Client: My target is an acyl dehydratase from Solirubrobacterales: MADASHIGLEIDRFSFPVEAGKLREWAVAVGGQDVETVPLTFAAVASHHRDQAAMVAALDLDIRRVVVGSVDWEYRAPVRVGDTLTGARVVTGVRTNDRGMTFITIETALRRADGEVAIVQTDTVIELP

The starting minibinder is: MIRLRIELPVPLGVDLPTVLTEARKADPSFLDGIPDPPKKPRRRRRTSRAIAIGVTVTATVEYDDDD

Predicted structure:
Amino acid sequence: MADASHIGLEIDRFSFPVEAGKLREWAVAVGGQDVETVPLTFAAVASHHRDQAAMVAALDLDIRRVVVGSVDWEYRAPVRVGDTLTGARVVTGVRTNDRGMTFITIETALRRADGEVAIVQTDTVIELP
Amino acid sequence: MIRLRIELPVPLGVDLPTVLTEARKADPSFLDGIPDPPKKPRRRRRTSRAIAIGVTVTATVEYDDDD
Repeated sequence: MADASHIGLEIDRFSFPVEAGKLREWAVAVGGQDVETVPLTFAAVASHHRDQAAMVAALDLDIRRVVVGSVDWEYRAPVRVGDTLTGARVVTGVRTNDRGMTFITIETALRRADGEVAIVQTDTVIELP
Repeated sequence: MIRLRIELPVPLGVDLPTVLTEARKADPSFLDGIPDPPKKPRRRRRTSRAIAIGVTVTATVEYDDDD
């Protein structure tokens, strides 16, 4: 079970290549532009480049009682076809309410090769009692 | 600043790309206007909603600007 001692924990790091082939598939599936424009929703594909088990193990979660409530992306700098973003997931908040629900905030910085953070992803994860 | 928020819940382990693509299949209007270019639209906030895989999926994009 996650608790306040996990705040500041780095769960993992990963590489997220922005590949033209994947963008074409994505555009067909969800609507979007050609490969010259990376749609905002493409950030969701970052999940294919990281291991869910890392978070479960790091936070001692019971996956049967865990839901993802929301995912937020803040777009700070452009991302282009051919970029490879480096991601780092960090626990930034843990709070348990009166009903025993534990709210876990996970921040993922997706950084361009030049060092600039292009996208900050924030996941709100809830472990149910 | 541009922000995109996807509201669910879904069990951990459900693939977010799959949630989005399945919601689009169930409702072809889902995400209309959201994957579009980074240029600010006249509306500062757009919300898109679909029901897929047994849950309601809500996507909201906001473009920060002064009012």

Where does it sit?

Consultant: The binder's first strand and the following loop pair with target residues V66 to Y75, while its first helix rests against target W26, A29, V30, A44 and H48. All structures and binding outcomes here are computed, with no experiment behind them.

Client: What does E7Q+L8Q+L16K do?

Consultant: Predicted affinity falls sharply, and no reliable pose emerges. Binder L8 originally lies against target V68 and G69, and L16 against target A44, V71 and W73. Polar replacements probably suit these greasy surfaces poorly. The start remains the baseline.

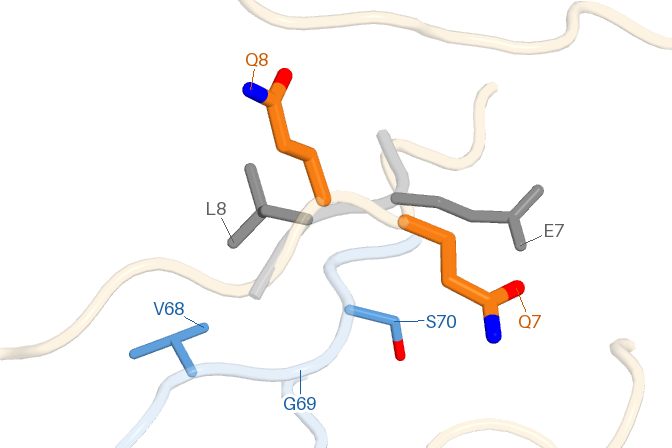
L8Q and E7Q near target V68, G69 and S70, with old side chains gray, new ones orange and target residues blue. The close-ups each come from a single predicted structure, whose polar contacts are dashed; the text follows the consensus of the predictions, so the two can differ.

Client: And R3E+L4F+R24M?

Consultant: It is much less likely to bind, by the model, which cannot place it confidently. Binder R3 forms a salt bridge with target E74 in the baseline, so glutamate might be repelled, though the other changes could contribute.

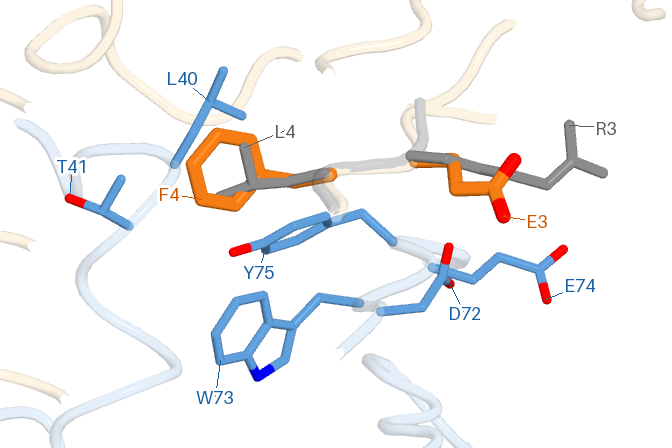
L4F and R3E beside target L40, T41, W73 and E74.

Client: What about L12I+P35N?

Consultant: This is predicted to stabilize the complex and becomes the baseline. Binder P35 only grazes the target, whereas N35 hydrogen-bonds to target V30, L40 and T41 and rests on P39. Binder I12 keeps its backbone bond to target V66 but loses target Q52. The asparagine's bonds are the likelier cause, although untested alone.

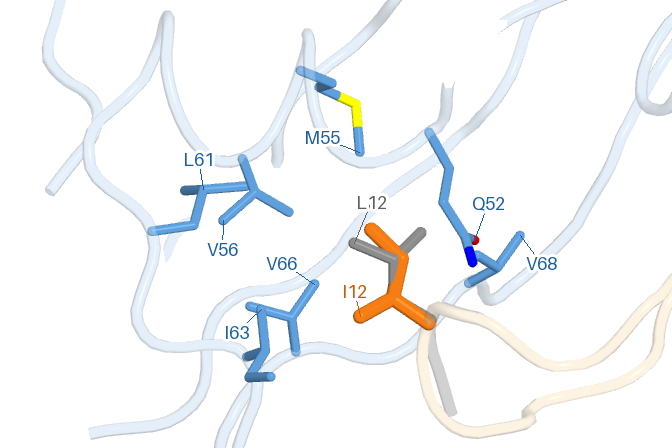
L12I among target Q52, M55, I63 and V66.

Client: How does P9A+I12L+I53F fare?

Consultant: Predicted affinity rises, so all three changes carry forward. Restored binder L12 trades target I63 for Q52, A9 just brushes target V68, and F53 makes no lasting contact. These shifts don't clearly explain the result.

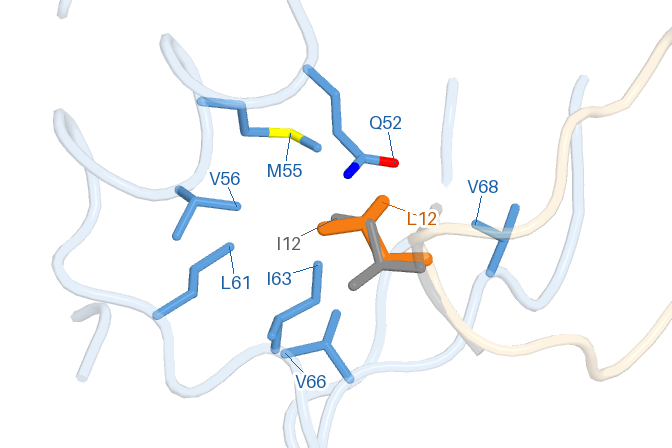
I12L among target Q52, M55, I63 and V66.

Client: And P17I+I34L+D36E?

Consultant: A predicted loss, so the baseline stays. Binder I17 adds target V45 to proline's contacts, but nearby binder T21 leaves target W26 and A29, perhaps because the helix shifts. Binder E36 also lacks aspartate's hydrogen bond to target Q33.

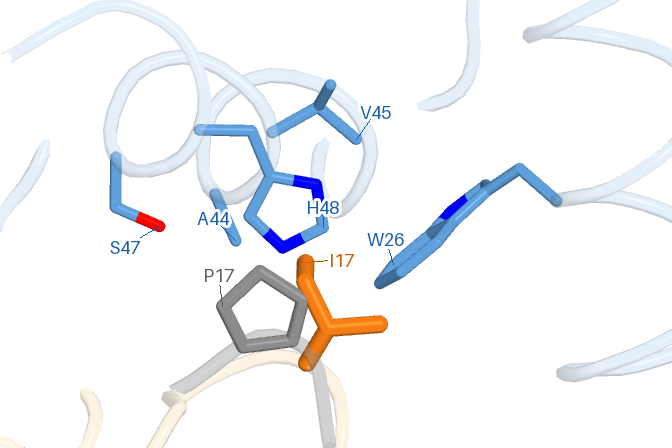
P17I against target W26, A44, V45 and H48.

Client: What happens with E22K+P38N+K39P?

Consultant: The variant is more likely to bind, by the model, and becomes the baseline. None of these positions steadily touches the target, before or after. Binder I2 and N35 gain contacts with target L40, while binder L12 and D36 lose others, so any benefit is presumably indirect.

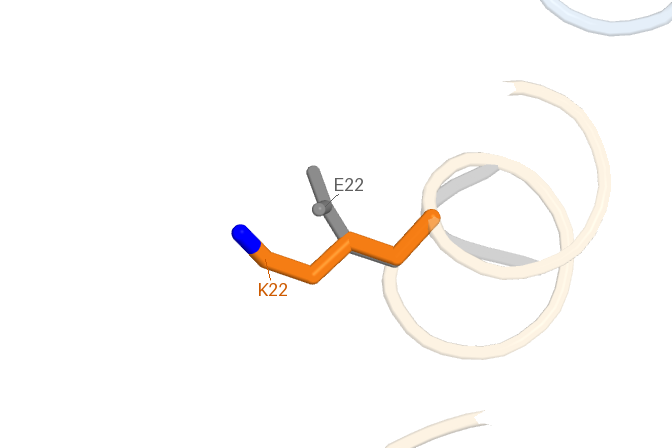
E22K, with no target residue close enough to draw.

Client: How about V10L+D36G?

Consultant: It is predicted to diminish binding and is dropped. Binder L10 keeps valine's backbone bond to target V68, but binder N35 loses its bonds to target L40. A flexible glycine next door may loosen that loop.

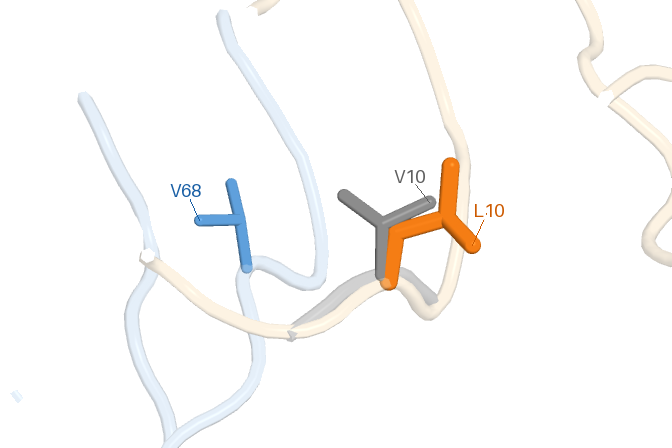
V10L beside target V68.

Client: And A9F+L12M+R24V?

Consultant: Predicted affinity is about level, and the baseline stands. Binder F9 reaches target G69 and I126, M12 adds target L61, I63 and V68, and V24 still meets target V30. More hydrophobic contact brings no evident advantage here.

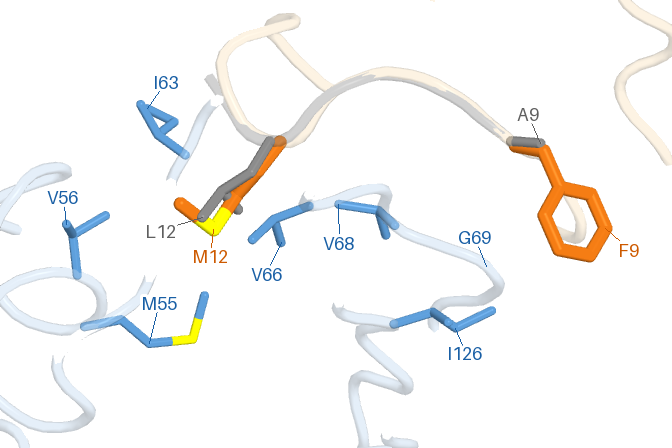
L12M and A9F near target M55, V66, G69 and I126.

Client: What does L16K+R24I do?

Consultant: It is predicted to destabilize the complex severely. Binder K16 abandons leucine's contacts with target A44, V71 and W73 and approaches the like charge of target R50. Binder L4 loses most of its packing too. Both variants carrying K16 fare badly, suggesting this spot needs a hydrophobic residue.

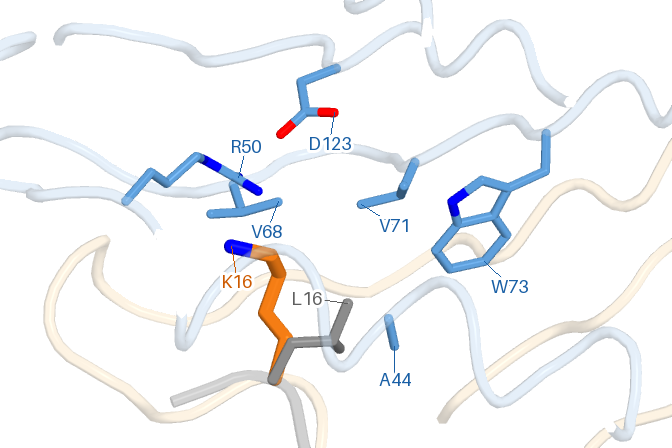
L16K near target A44, R50, V71 and W73.

Client: And I2K+R3L?

Consultant: A large predicted loss. Binder K2 retains isoleucine's contacts with target L40 and Y75, L3 leans on target E74, and N35 loses one bond to target L40. These modest shifts hardly explain the size, though a charge beside those nonpolar side chains may be costly.

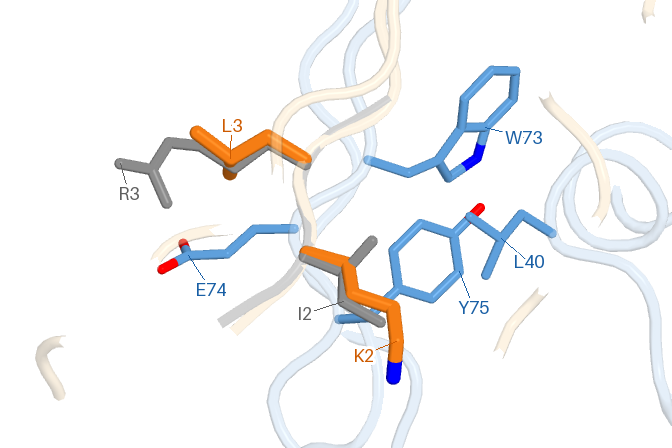
I2K and R3L beside target L40, E74 and Y75.

Client: What about I2Y+L12F+Y63F?

Consultant: Predicted affinity falls. Binder Y2 keeps the same partners, and F12 adds target Q52, V56 and I63, but binder N35 again loses a bond to target L40. The rings may fit less comfortably than the smaller side chains.

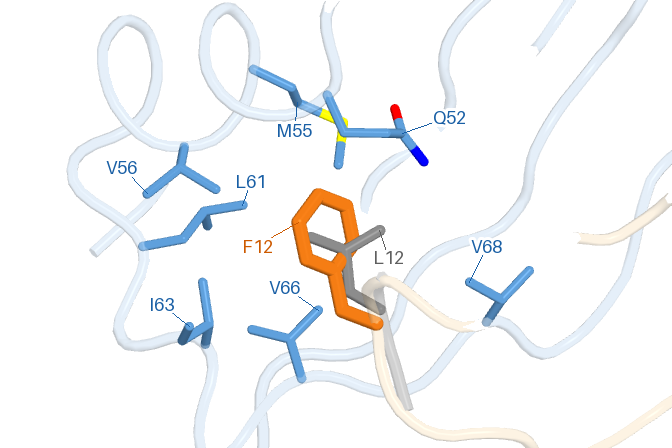
L12F among target Q52, M55, V56, I63 and V66.

Client: How does L4F+V10F compare?

Consultant: It is less likely to bind, by the model. Binder F10 adds packing against target V68, but F4 loses leucine's contact with target Y75. A rigid ring may fit poorly among target L40, T41, W73 and Y75.

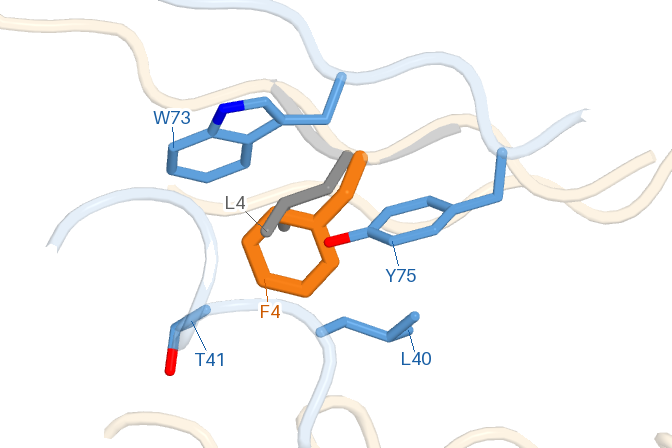
L4F among target L40, T41, W73 and Y75.

Client: And L4N+R24I+L31D?

Consultant: Predicted affinity drops steeply. Binder N4 gives up target L40 and T41, and D31 loses leucine's hold on target V30 and T41. The salt bridge from binder R5 to target D72 also goes. Replacing two leucines with polar residues probably weakens the hydrophobic packing.

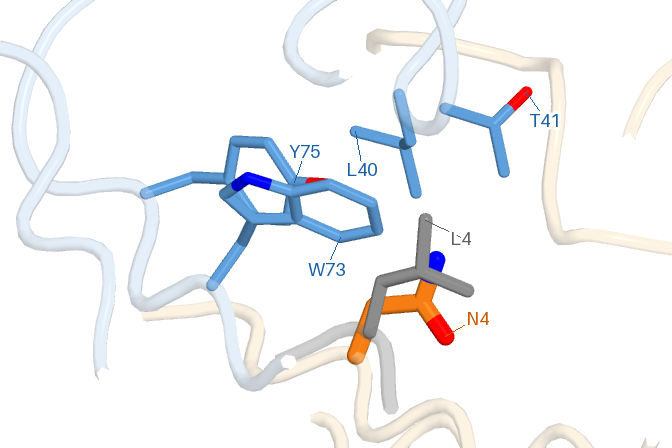
L4N among target L40, T41, W73 and Y75.

Client: What comes of R3D+L20T+N35F?

Consultant: A large predicted loss, with no dependable pose to inspect. Binder F35 cannot supply asparagine's side-chain hydrogen bonds, T20 offers less nonpolar surface to target W26, and D3 would put an acid near target E74. Any could matter.

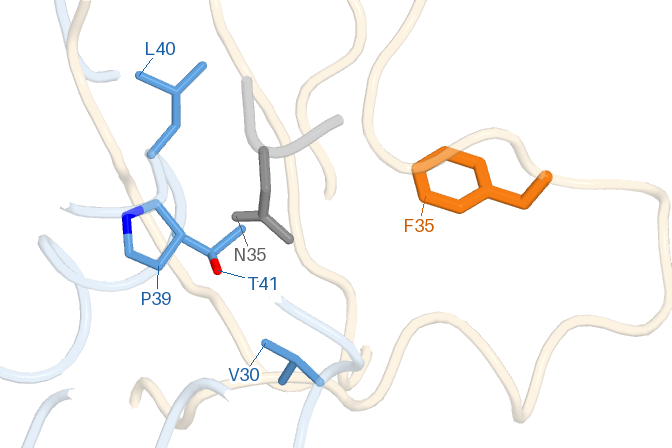
N35F laid onto the earlier design's pose, near target V30, P39, L40 and T41.

Client: And I6L+G13Q+R24N?

Consultant: Predicted binding is essentially unchanged, so nothing carries forward. Binder L6 preserves the backbone bond to target V71 and the packing against W73. Binder Q13 picks up target I63, and N24 still touches target V30. These positions seem to have some latitude.

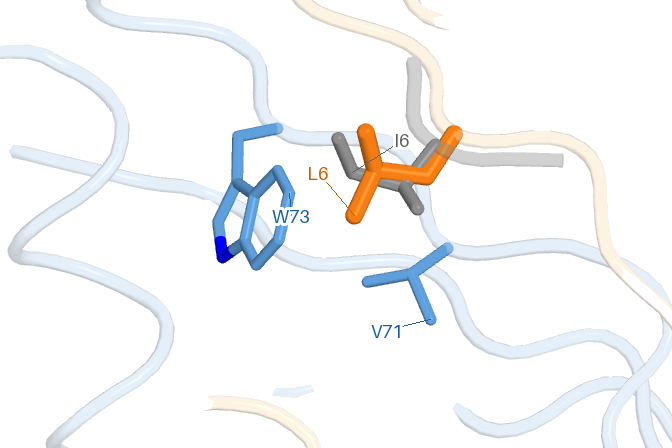
I6L beside target V71 and W73.

Client: How about M1R+I2F+R3K?

Consultant: It is predicted to destabilize the complex. Binder R1 turns methionine's contact with target E74 into a salt bridge, but sits near target R76, whose repulsion may offset it. Binder F2 keeps isoleucine's partners, while N35 loses a bond to target L40.

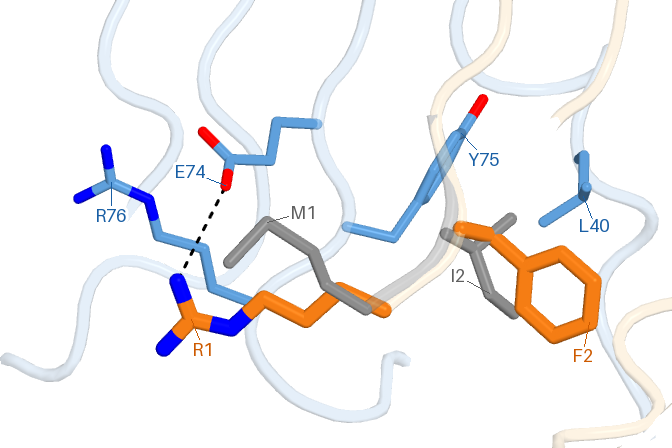
I2F and M1R near target L40, E74, Y75 and R76.

Client: And I2M+L4Y+R24Q?

Consultant: This is predicted to diminish binding greatly. Binder Y4 adds hydrogen bonds to target L40, T41 and Y75, yet M2 loses its packing against target Y75. Binder L20 leaves target W26, and binder L31 leaves target V30. Tyrosine's bulk may displace its surroundings.

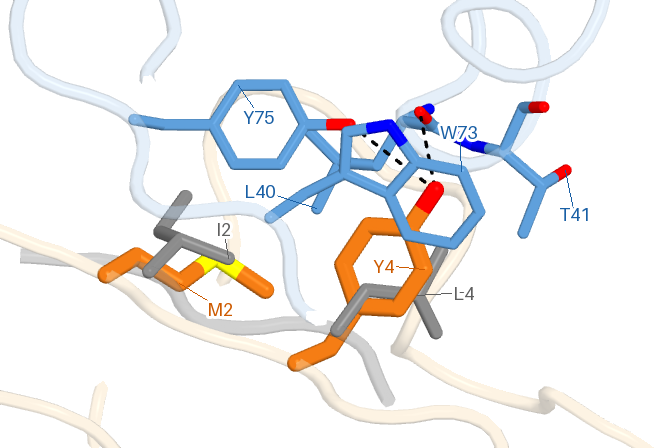
L4Y and I2M among target L40, T41, W73 and Y75.

Client: Which design comes out best overall?

Consultant: The baseline carrying P9A+E22K+P35N+P38N+K39P+I53F. It has a confidently modelled interface and a large predicted gain over the start: MIRLRIELAVPLGVDLPTVLTKARKADPSFLDGINDPNPKPRRRRRTSRAIAFGVTVTATVEYDDDD

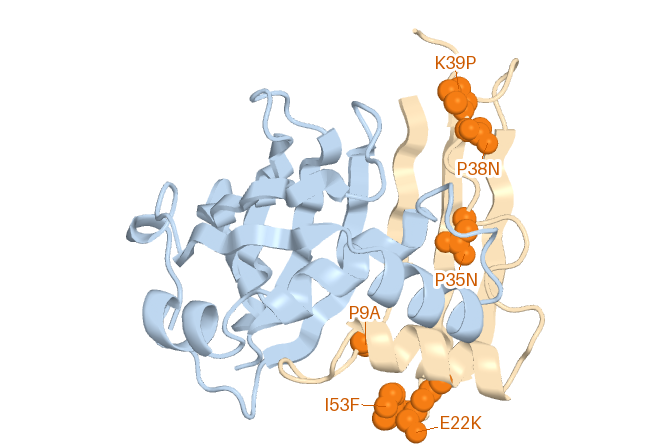
The final complex, with the target pale blue, the binder pale orange and side chains that differ from the start as orange spheres.

Client: So what does this target want?

Consultant: The predictions favor a binder whose backbone pairs with target V66 to Y75 through positions 2, 4, 6, 8, 10 and 12. They favor branched hydrophobic side chains along that stretch, especially binder I2 and L4 by target L40 and Y75. Binder L16 covers target A44, V71 and W73, P17 and L20 meet target W26, and L31 meets target V30 and T41.

The favored polar contacts are binder N35 with target L40 and T41, binder R5 with target D72, and binder D15 with target H48. Binder positions 6, 9, 12, 13 and 24 accept some substitutions.

The predictions argue against charged or polar residues at binder positions 2, 4, 16 and 31, aromatic rings at 2 and 4, acids at 3, and disturbing N35. Every variant combines changes, so these preferences are inferences, and extra contacts alone do not ensure a predicted gain.